# Fitting a minibinder to a DUF2249 domain

A phenylalanine stands out on one helix of the target, its broad ring keeping company with a glycine and several alanines. That helix forms part of our binding site on a DUF2249 domain-containing protein from Brachybacterium.

The target sequence: MTQDLPFPGQPSQGGHQCGCDEHEADVPRLNASQIPHAIRHAAVFGALDAIRPGFAMDLVAPHDPKPLLAQAEERYAGAIDVRYLVSGPEEWVLRLTKTA

The starting minibinder, 94 residues long: SDDDDDDDDDDEIDKKADAVAAVIEDLIKSGELNEDTALEKIAEVFAKLGIGADSEELQKELAKAVILTILATNGNIDVKKFVKGMLKYVKDNS

Structure prediction before any mutation:
Amino acid sequence: MTQDLPFPGQPSQGGHQCGCDEHEADVPRLNASQIPHAIRHAAVFGALDAIRPGFAMDLVAPHDPKPLLAQAEERYAGAIDVRYLVSGPEEWVLRLTKTA
Amino acid sequence: SDDDDDDDDDDEIDKKADAVAAVIEDLIKSGELNEDTALEKIAEVFAKLGIGADSEELQKELAKAVILTILATNGNIDVKKFVKGMLKYVKDNS
């Protein structure tokens, strides 16, 4: 398990550990870009209905999904905490936590 | 217009969700819940149940959404509740 590099120069991207303080491996991640836009909201809200309070899911989207977030706020009366883990410009990742 | 939310209407959606969930649970157990294997089966169940009856494309889109969502949760989701919630949304926004 030695890693000989074929580069003549030193690696510009080494396996540098950077304080990986977030534990996203435990949070399921739904890639909304694979779901047709017309039914994306149905899938996300079905999923939020089905997860238990205290649990979260991550939503990956190619754009900021403000209309979906507005509907979620209304549907769950503020019981969905929204946290932007990645705010674009190429990818948005939102952690949706069901608090009640 | 909108339904009156009486017992017959909710019972119908609940029965449809139960039927869809049974198919999905079987696919999960066999390890065949994926777009290539499960899409047609789930879409056929939707069609048989009259869900998205005017659009085969909607039935396939719903099936794809079900597959992707359940896989993303690694089965840590109440499949019947998920399907029921999705179907109610589709009915309300049709």
């Amino acid at each position: 398990m030695t890693q000989d590099l074929p580069f003549p120069g030193q690696p510009s991207q080494g396996g540098h550990q950077c304080g990986c303080d977030e534990h996203e491996a435990d949070v399921p991640r739904l890639n909304a870009s694979q779901i047709p836009h017309a039914i994306r909201h149905a899938a996300v809200f079905g999923a939020l209905d089905a997860i238990r309070p205290g649990f979260a899911m991550d939503l990956v989207a190619p754009h900021d999904p403000k209309p979906l977030l507005a509907q979620a706020e209304e549907r769950y009366a503020g019981a969905i905490d929204v946290r932007y883990l990645v705010s674009g410009p190429e990818e948005w990742v939102l952690r949706l936590t069901k608090t009640a | 217009s909108d339904d009156d939310d009486d017992d017959d209407d909710d019972d119908e959606i609940d029965k449809k969700a139960d039927a869809v969930a049974a198919v999905i649970e079987d696919l999960i157990k066999s390890g065949e819940l994926n777009e290539d294997t499960a899409l047609e089966k789930i879409a056929e169940v939707f069609a048989k149940l009259g869900i998205g009856a005017d659009s085969e494309e909607l039935q396939k889109e719903l099936a794809k959404a079900v597959i992707l969502t359940i896989l993303a949760t690694n089965g840590n989701i109440d499949v019947k509740k998920f399907v029921k919630g999705m179907l109610k949304y589709v009915k309300d926004n049709s």

Nothing here is measured in a lab: the structures and the effects of all changes come from computer predictions. The binder meets the target through its third helix, its fourth helix and the loop between them. Each round alters the working design, meaning the best one so far.

## The faces of helices 3 and 4

Round 1 combines E61G, A72Y and M86A. The binder's Glu61 rests against target Pro36 and Ile39, its Ala72 against Leu30, and its Met86 against Ala42 and Ala43. The trio is predicted to diminish binding sharply and is dropped. No reliable arrangement of the complex emerges. Two side chains shrink while another grows, so lost contact and crowding are both plausible causes.

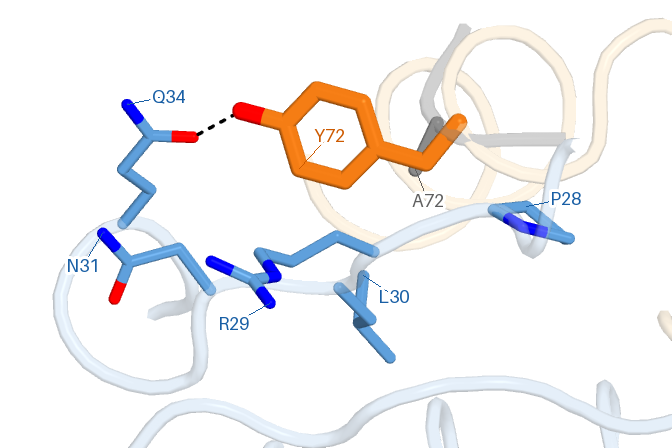
A72Y near target Leu30 and Gln34, with the old side chain gray, the new one orange and target residues blue. Here and below, any dashes link polar atoms that lie close in one sampled model; the text follows the consensus of the predictions, so the two can differ.

Round 2 brings D26N, L68Q and Y89F. Binder Asp26 has no lasting contact, Leu68 leans on target Gln34, and Tyr89 lies against target His41, Ala42 and Phe45 while hydrogen bonding to Gln71. The modelled interaction gets weaker. Asn26 remains out of contact, Gln68 only grazes target Gln34 and Ile35, and Phe89 keeps the ring contacts but lacks the hydroxyl for the hydrogen bond. Either loss could contribute.

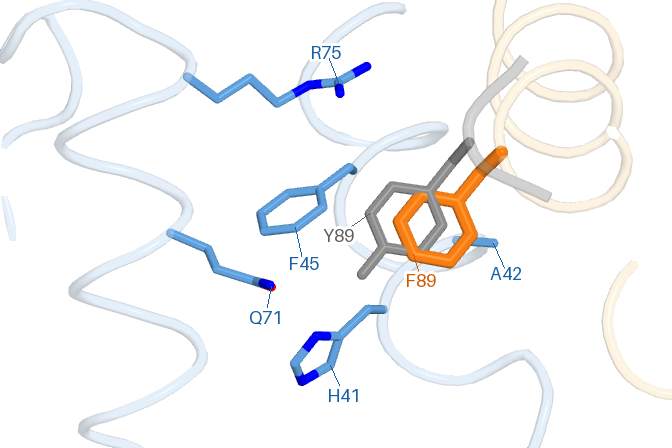
Y89F beside target His41, Ala42, Phe45 and Gln71.

Round 3 tries Y89Q alone, replacing the ring that meets target His41, Ala42 and Phe45. This is computed to be strongly unfavorable, and the binder's placement becomes uncertain. Glutamine can form hydrogen bonds, but it probably cannot replace tyrosine's broad, flat surface.

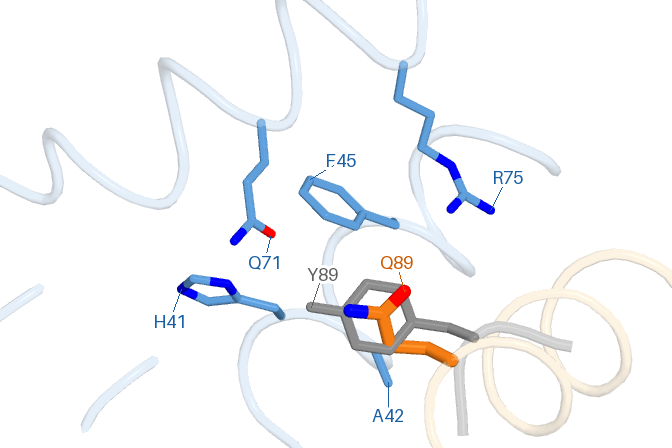
Y89Q with target His41, Phe45 and Gln71.

Round 4 makes A72M, D78E and Y89E. Binder Ala72 touches target Leu30, Asp78 brushes target Ala50, and Tyr89 occupies the Phe45 patch. The set is expected to reduce affinity greatly, with no dependable complex to inspect. Swapping the ring for a charge is a likely cause, though the other changes may share the blame.

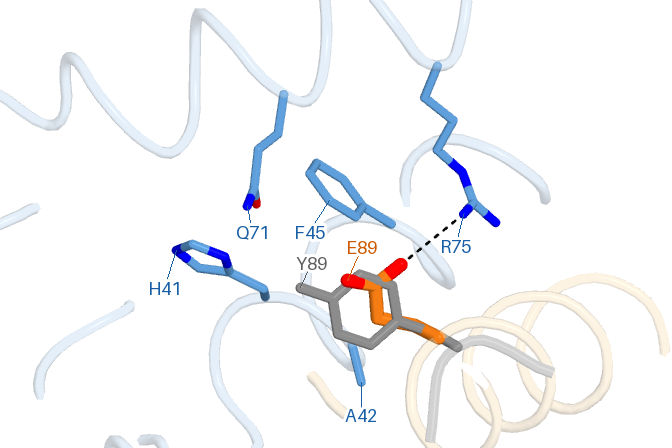
Y89E with target Phe45, Gln71 and Arg75.

Round 5 is a single change, L68D, to the leucine lying against target Gln34. The modelled interaction gets far weaker, and the binder has no clear seat. Aspartate is short, charged and poor at supporting a helix, so it may both give up contact and unsettle helix 3.

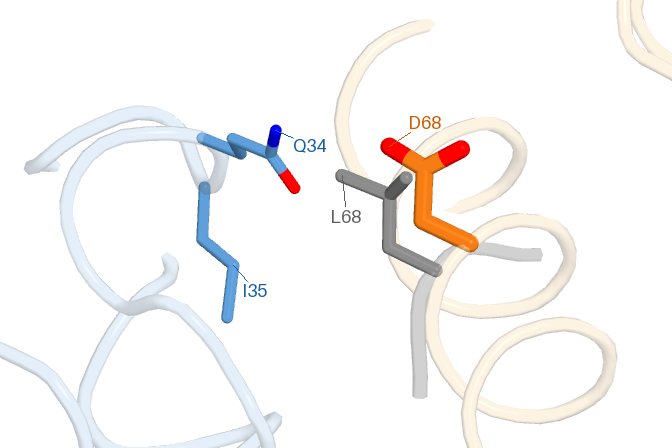
L68D next to target Gln34 and Ile35.

## The loop and its neighbors on helix 4

Round 6, still working from the starting sequence, makes I77V in the binder's loop, where Ile77 nestles against target Ala47 and Ala50. The change is predicted to diminish binding severely. Valine is just one carbon smaller, yet no trustworthy complex results. Perhaps the binder must supply all the reach when its partners are as short as alanine.

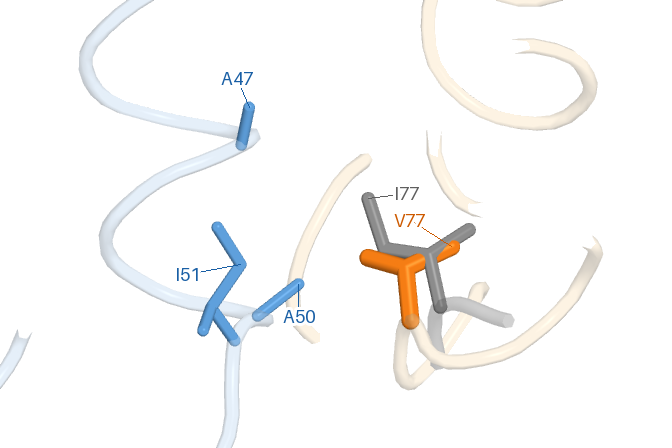
I77V facing target Ala47, Ala50 and Ile51.

Round 7 groups D78M, F82V and Y89H. Binder Asp78 skims target Ala50, Phe82 covers target Ala43, Gly46 and Ala47, and Tyr89 sits by target Phe45. Together they are computed to be highly unfavorable, leaving the binding geometry unresolved. Glycine and alanine leave room on a helix surface that a large ring can fill and valine probably cannot, but this round does not isolate that effect.

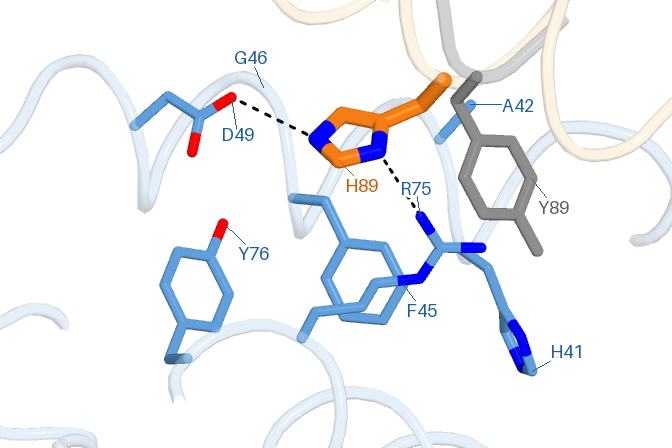
Y89H among target His41, Ala42, Phe45 and Gly46.

Round 8 applies L68S, I77V and Y89L, at residues that meet target Gln34, the Ala47 and Ala50 pair, and the Phe45 patch respectively. The combination is expected to reduce affinity steeply. No convincing placement appears, and since I77V did as much alone, we learn little about the other two changes.

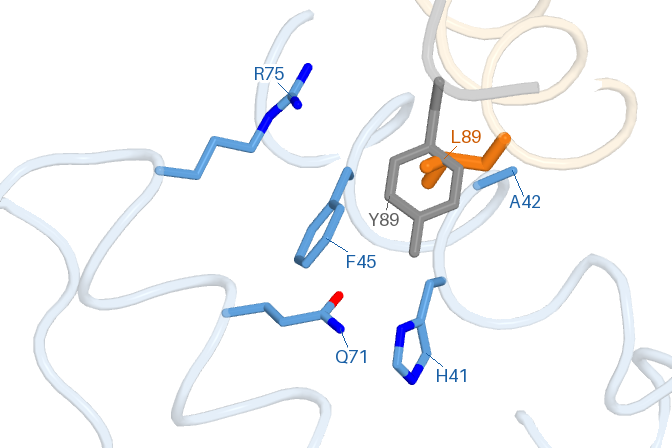
Y89L beside target His41, Ala42 and Phe45.

Round 9 tests K81N, where the binder's lysine lies across target Ala50. The modelled interaction gets weaker. Asn81 still touches Ala50, so the contacts do not explain the difference. Lysine's long hydrocarbon stem may cover the alanine better, and asparagine is generally less comfortable in a helix.

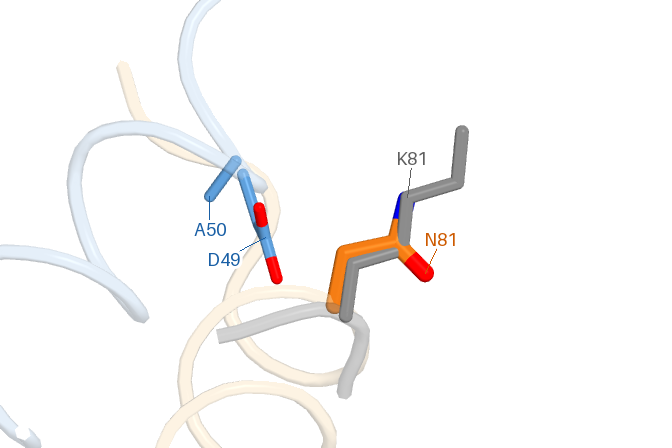
K81N by target Asp49 and Ala50.

Round 10 joins L68Y, F82L and Y89H, altering the binder's contacts with target Gln34, the Gly46 stretch and the Phe45 patch. This is predicted to diminish binding greatly, and the starting sequence remains the working design. The complex is too uncertain to read, though replacing both Phe82 and Tyr89 plausibly weakens the hold of helix 4.

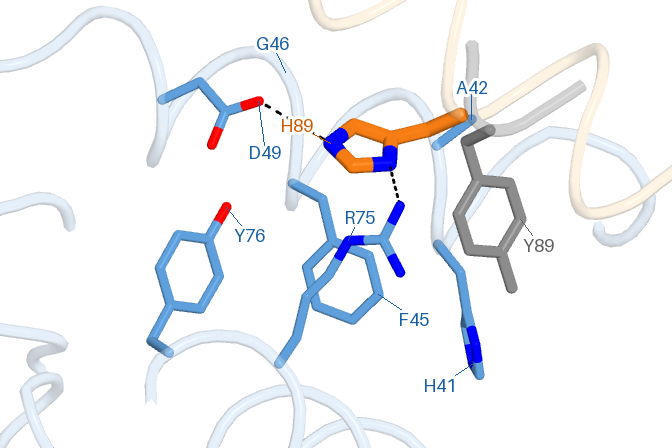
Y89H with target His41, Phe45, Arg75 and Tyr76.

## Along helix 3 and into the loop

Round 11 introduces T73L at a binder threonine that touches target Pro28. The change is predicted to boost binding and enters the working design. Leu73 keeps Pro28 and also reaches target Met57, while a backbone hydrogen bond appears between binder Asp78 and target Ala50. A longer, fully nonpolar side chain likely suits proline and methionine better than threonine does with its hydroxyl.

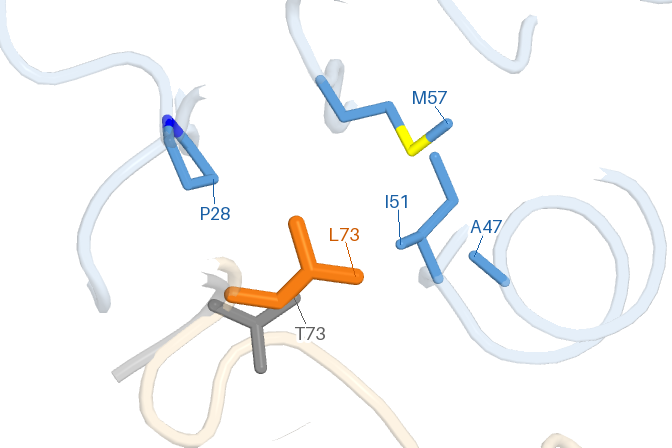
T73L near target Pro28, Ile51 and Met57.

Round 12 makes A65L, at a binder alanine set against target Ile39. It is computed to be very unfavorable, so Ala65 stays. The variant has no credible bound position. The likely reason is space: where the chains already approach closely, a methyl group fits and leucine may push them apart.

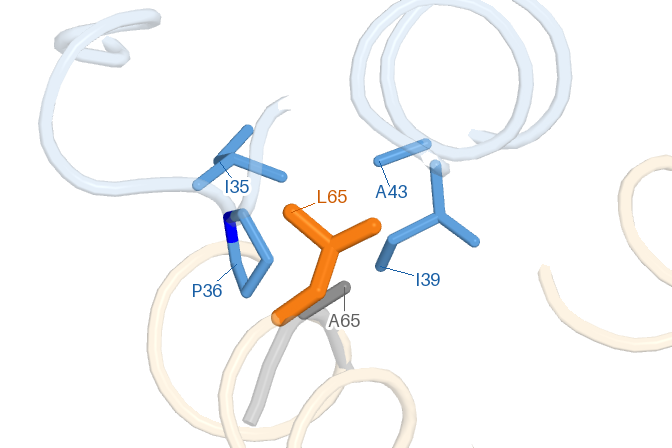
A65L laid onto the earlier design's pose, with target Ile35, Pro36, Ile39 and Ala43.

Round 13 tries N76I in the loop, where the binder's asparagine contacts target Phe55. This is expected to enhance affinity, and it is carried forward with Leu73. Ile76 retains Phe55, adds target Pro28 and Ile51, and forms a backbone hydrogen bond with target Arg52. Its branched hydrocarbon probably matches this nonpolar cluster better than an amide, and may help seat the loop.

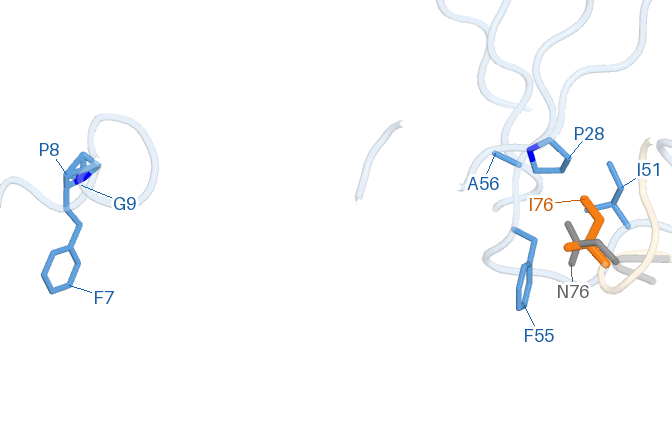
N76I among target Pro28, Ile51 and Phe55.

## The rim and the outer surface

Round 14 combines L68I, K81I and D92E. Binder Leu68 touches target Gln34, Lys81 touches target Ala50, and Asp92 has no consistent partner. The modelled interaction gets stronger, and all three join the working design. Ile68 keeps Gln34, Ile81 spans target Asp49 and Ala50, and Glu92 forms a salt bridge with target Arg75. Glutamate's extra carbon may bring the charges within reach, but the credit cannot be assigned to any one change.

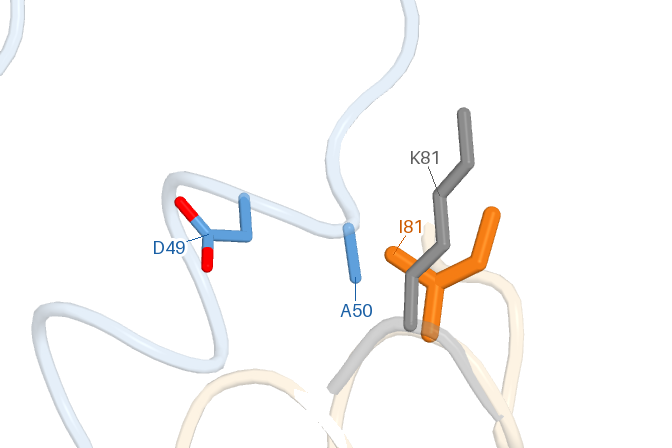
K81I by target Asp49 and Ala50.

Round 15 places A19K on the binder's first helix, where the alanine makes no regular contact with the target. Predicted binding is essentially unchanged, and the working design keeps Ala19. Lys19 finds no partner either, which probably explains the indifference.

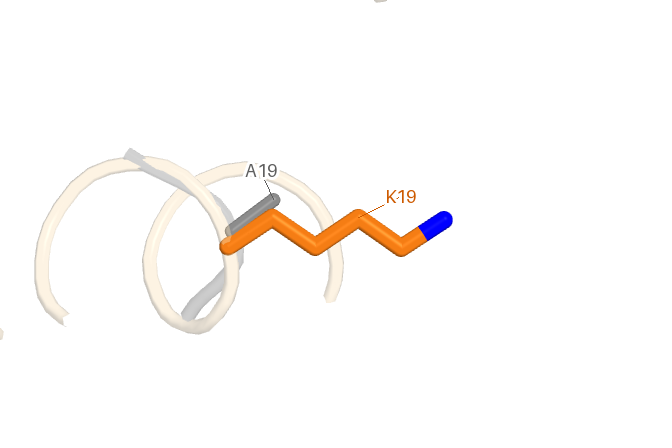
A19K, with no target residue close enough to draw.

Round 16 makes I68E, replacing the isoleucine that rests on target Gln34. The change is expected to reduce affinity and is set aside. Glu68 still meets Gln34, so the contacts alone give no explanation. Taken with L68D, the result suggests that this position prefers a nonpolar side chain to an acidic one.

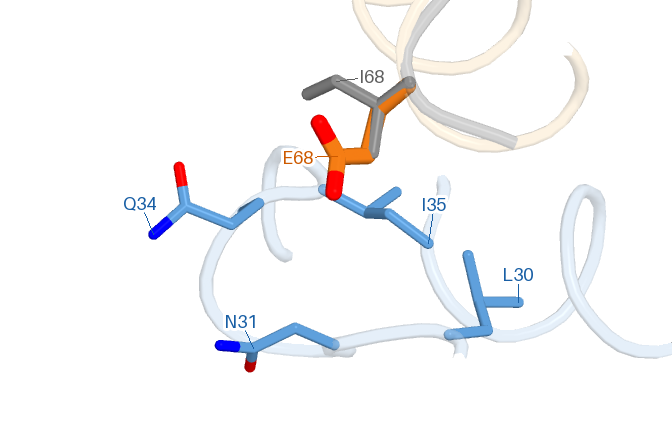
I68E near target Leu30, Gln34 and Ile35.

## What this target wants

The best design is the one from round 14, carrying L68I, T73L, N76I, K81I and D92E. Its interface is confidently modelled, and its predicted binding is far stronger than that of the starting design.

Its sequence: SDDDDDDDDDDEIDKKADAVAAVIEDLIKSGELNEDTALEKIAEVFAKLGIGADSEELQKELAKAVIITILALNGIIDVKIFVKGMLKYVKENS

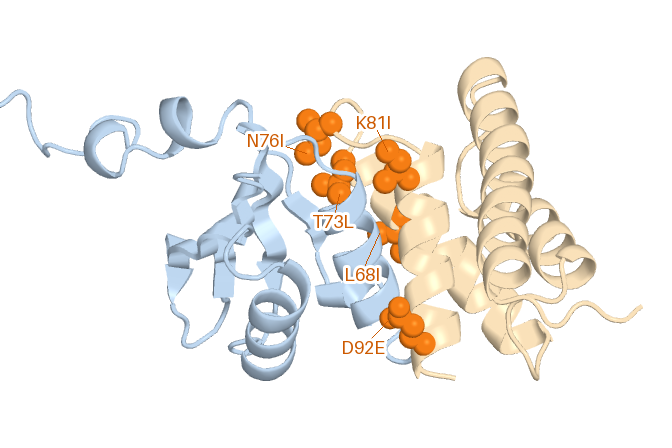
The whole final complex, with the target pale blue, the binder pale orange and the side chains that differ from the start as orange spheres.

The predictions favor a largely nonpolar binder face with carefully matched side chain sizes. On helix 4, they favor tyrosine at 89, its ring against target His41, Ala42 and Phe45 and its hydroxyl available to Gln71. Binder Phe82 and Met86 cover the small residues of the same target helix, although neither was changed alone. In the loop and on helix 3, they favor Ile77 by target Ala50, with the sizeable hydrophobic residues Leu73 and Ile76 facing the target's Pro28, Ile51, Phe55 and Met57 patch.

Opposite target Ile39, binder position 65 does best staying small, while 68 suits leucine or isoleucine. Ile81 and a Glu92 that reaches target Arg75 are supported only as part of a group. The predictions argue against bulk at 65, acids at 68, a shorter side chain at 77, asparagine at 81 and giving up the tyrosine at 89.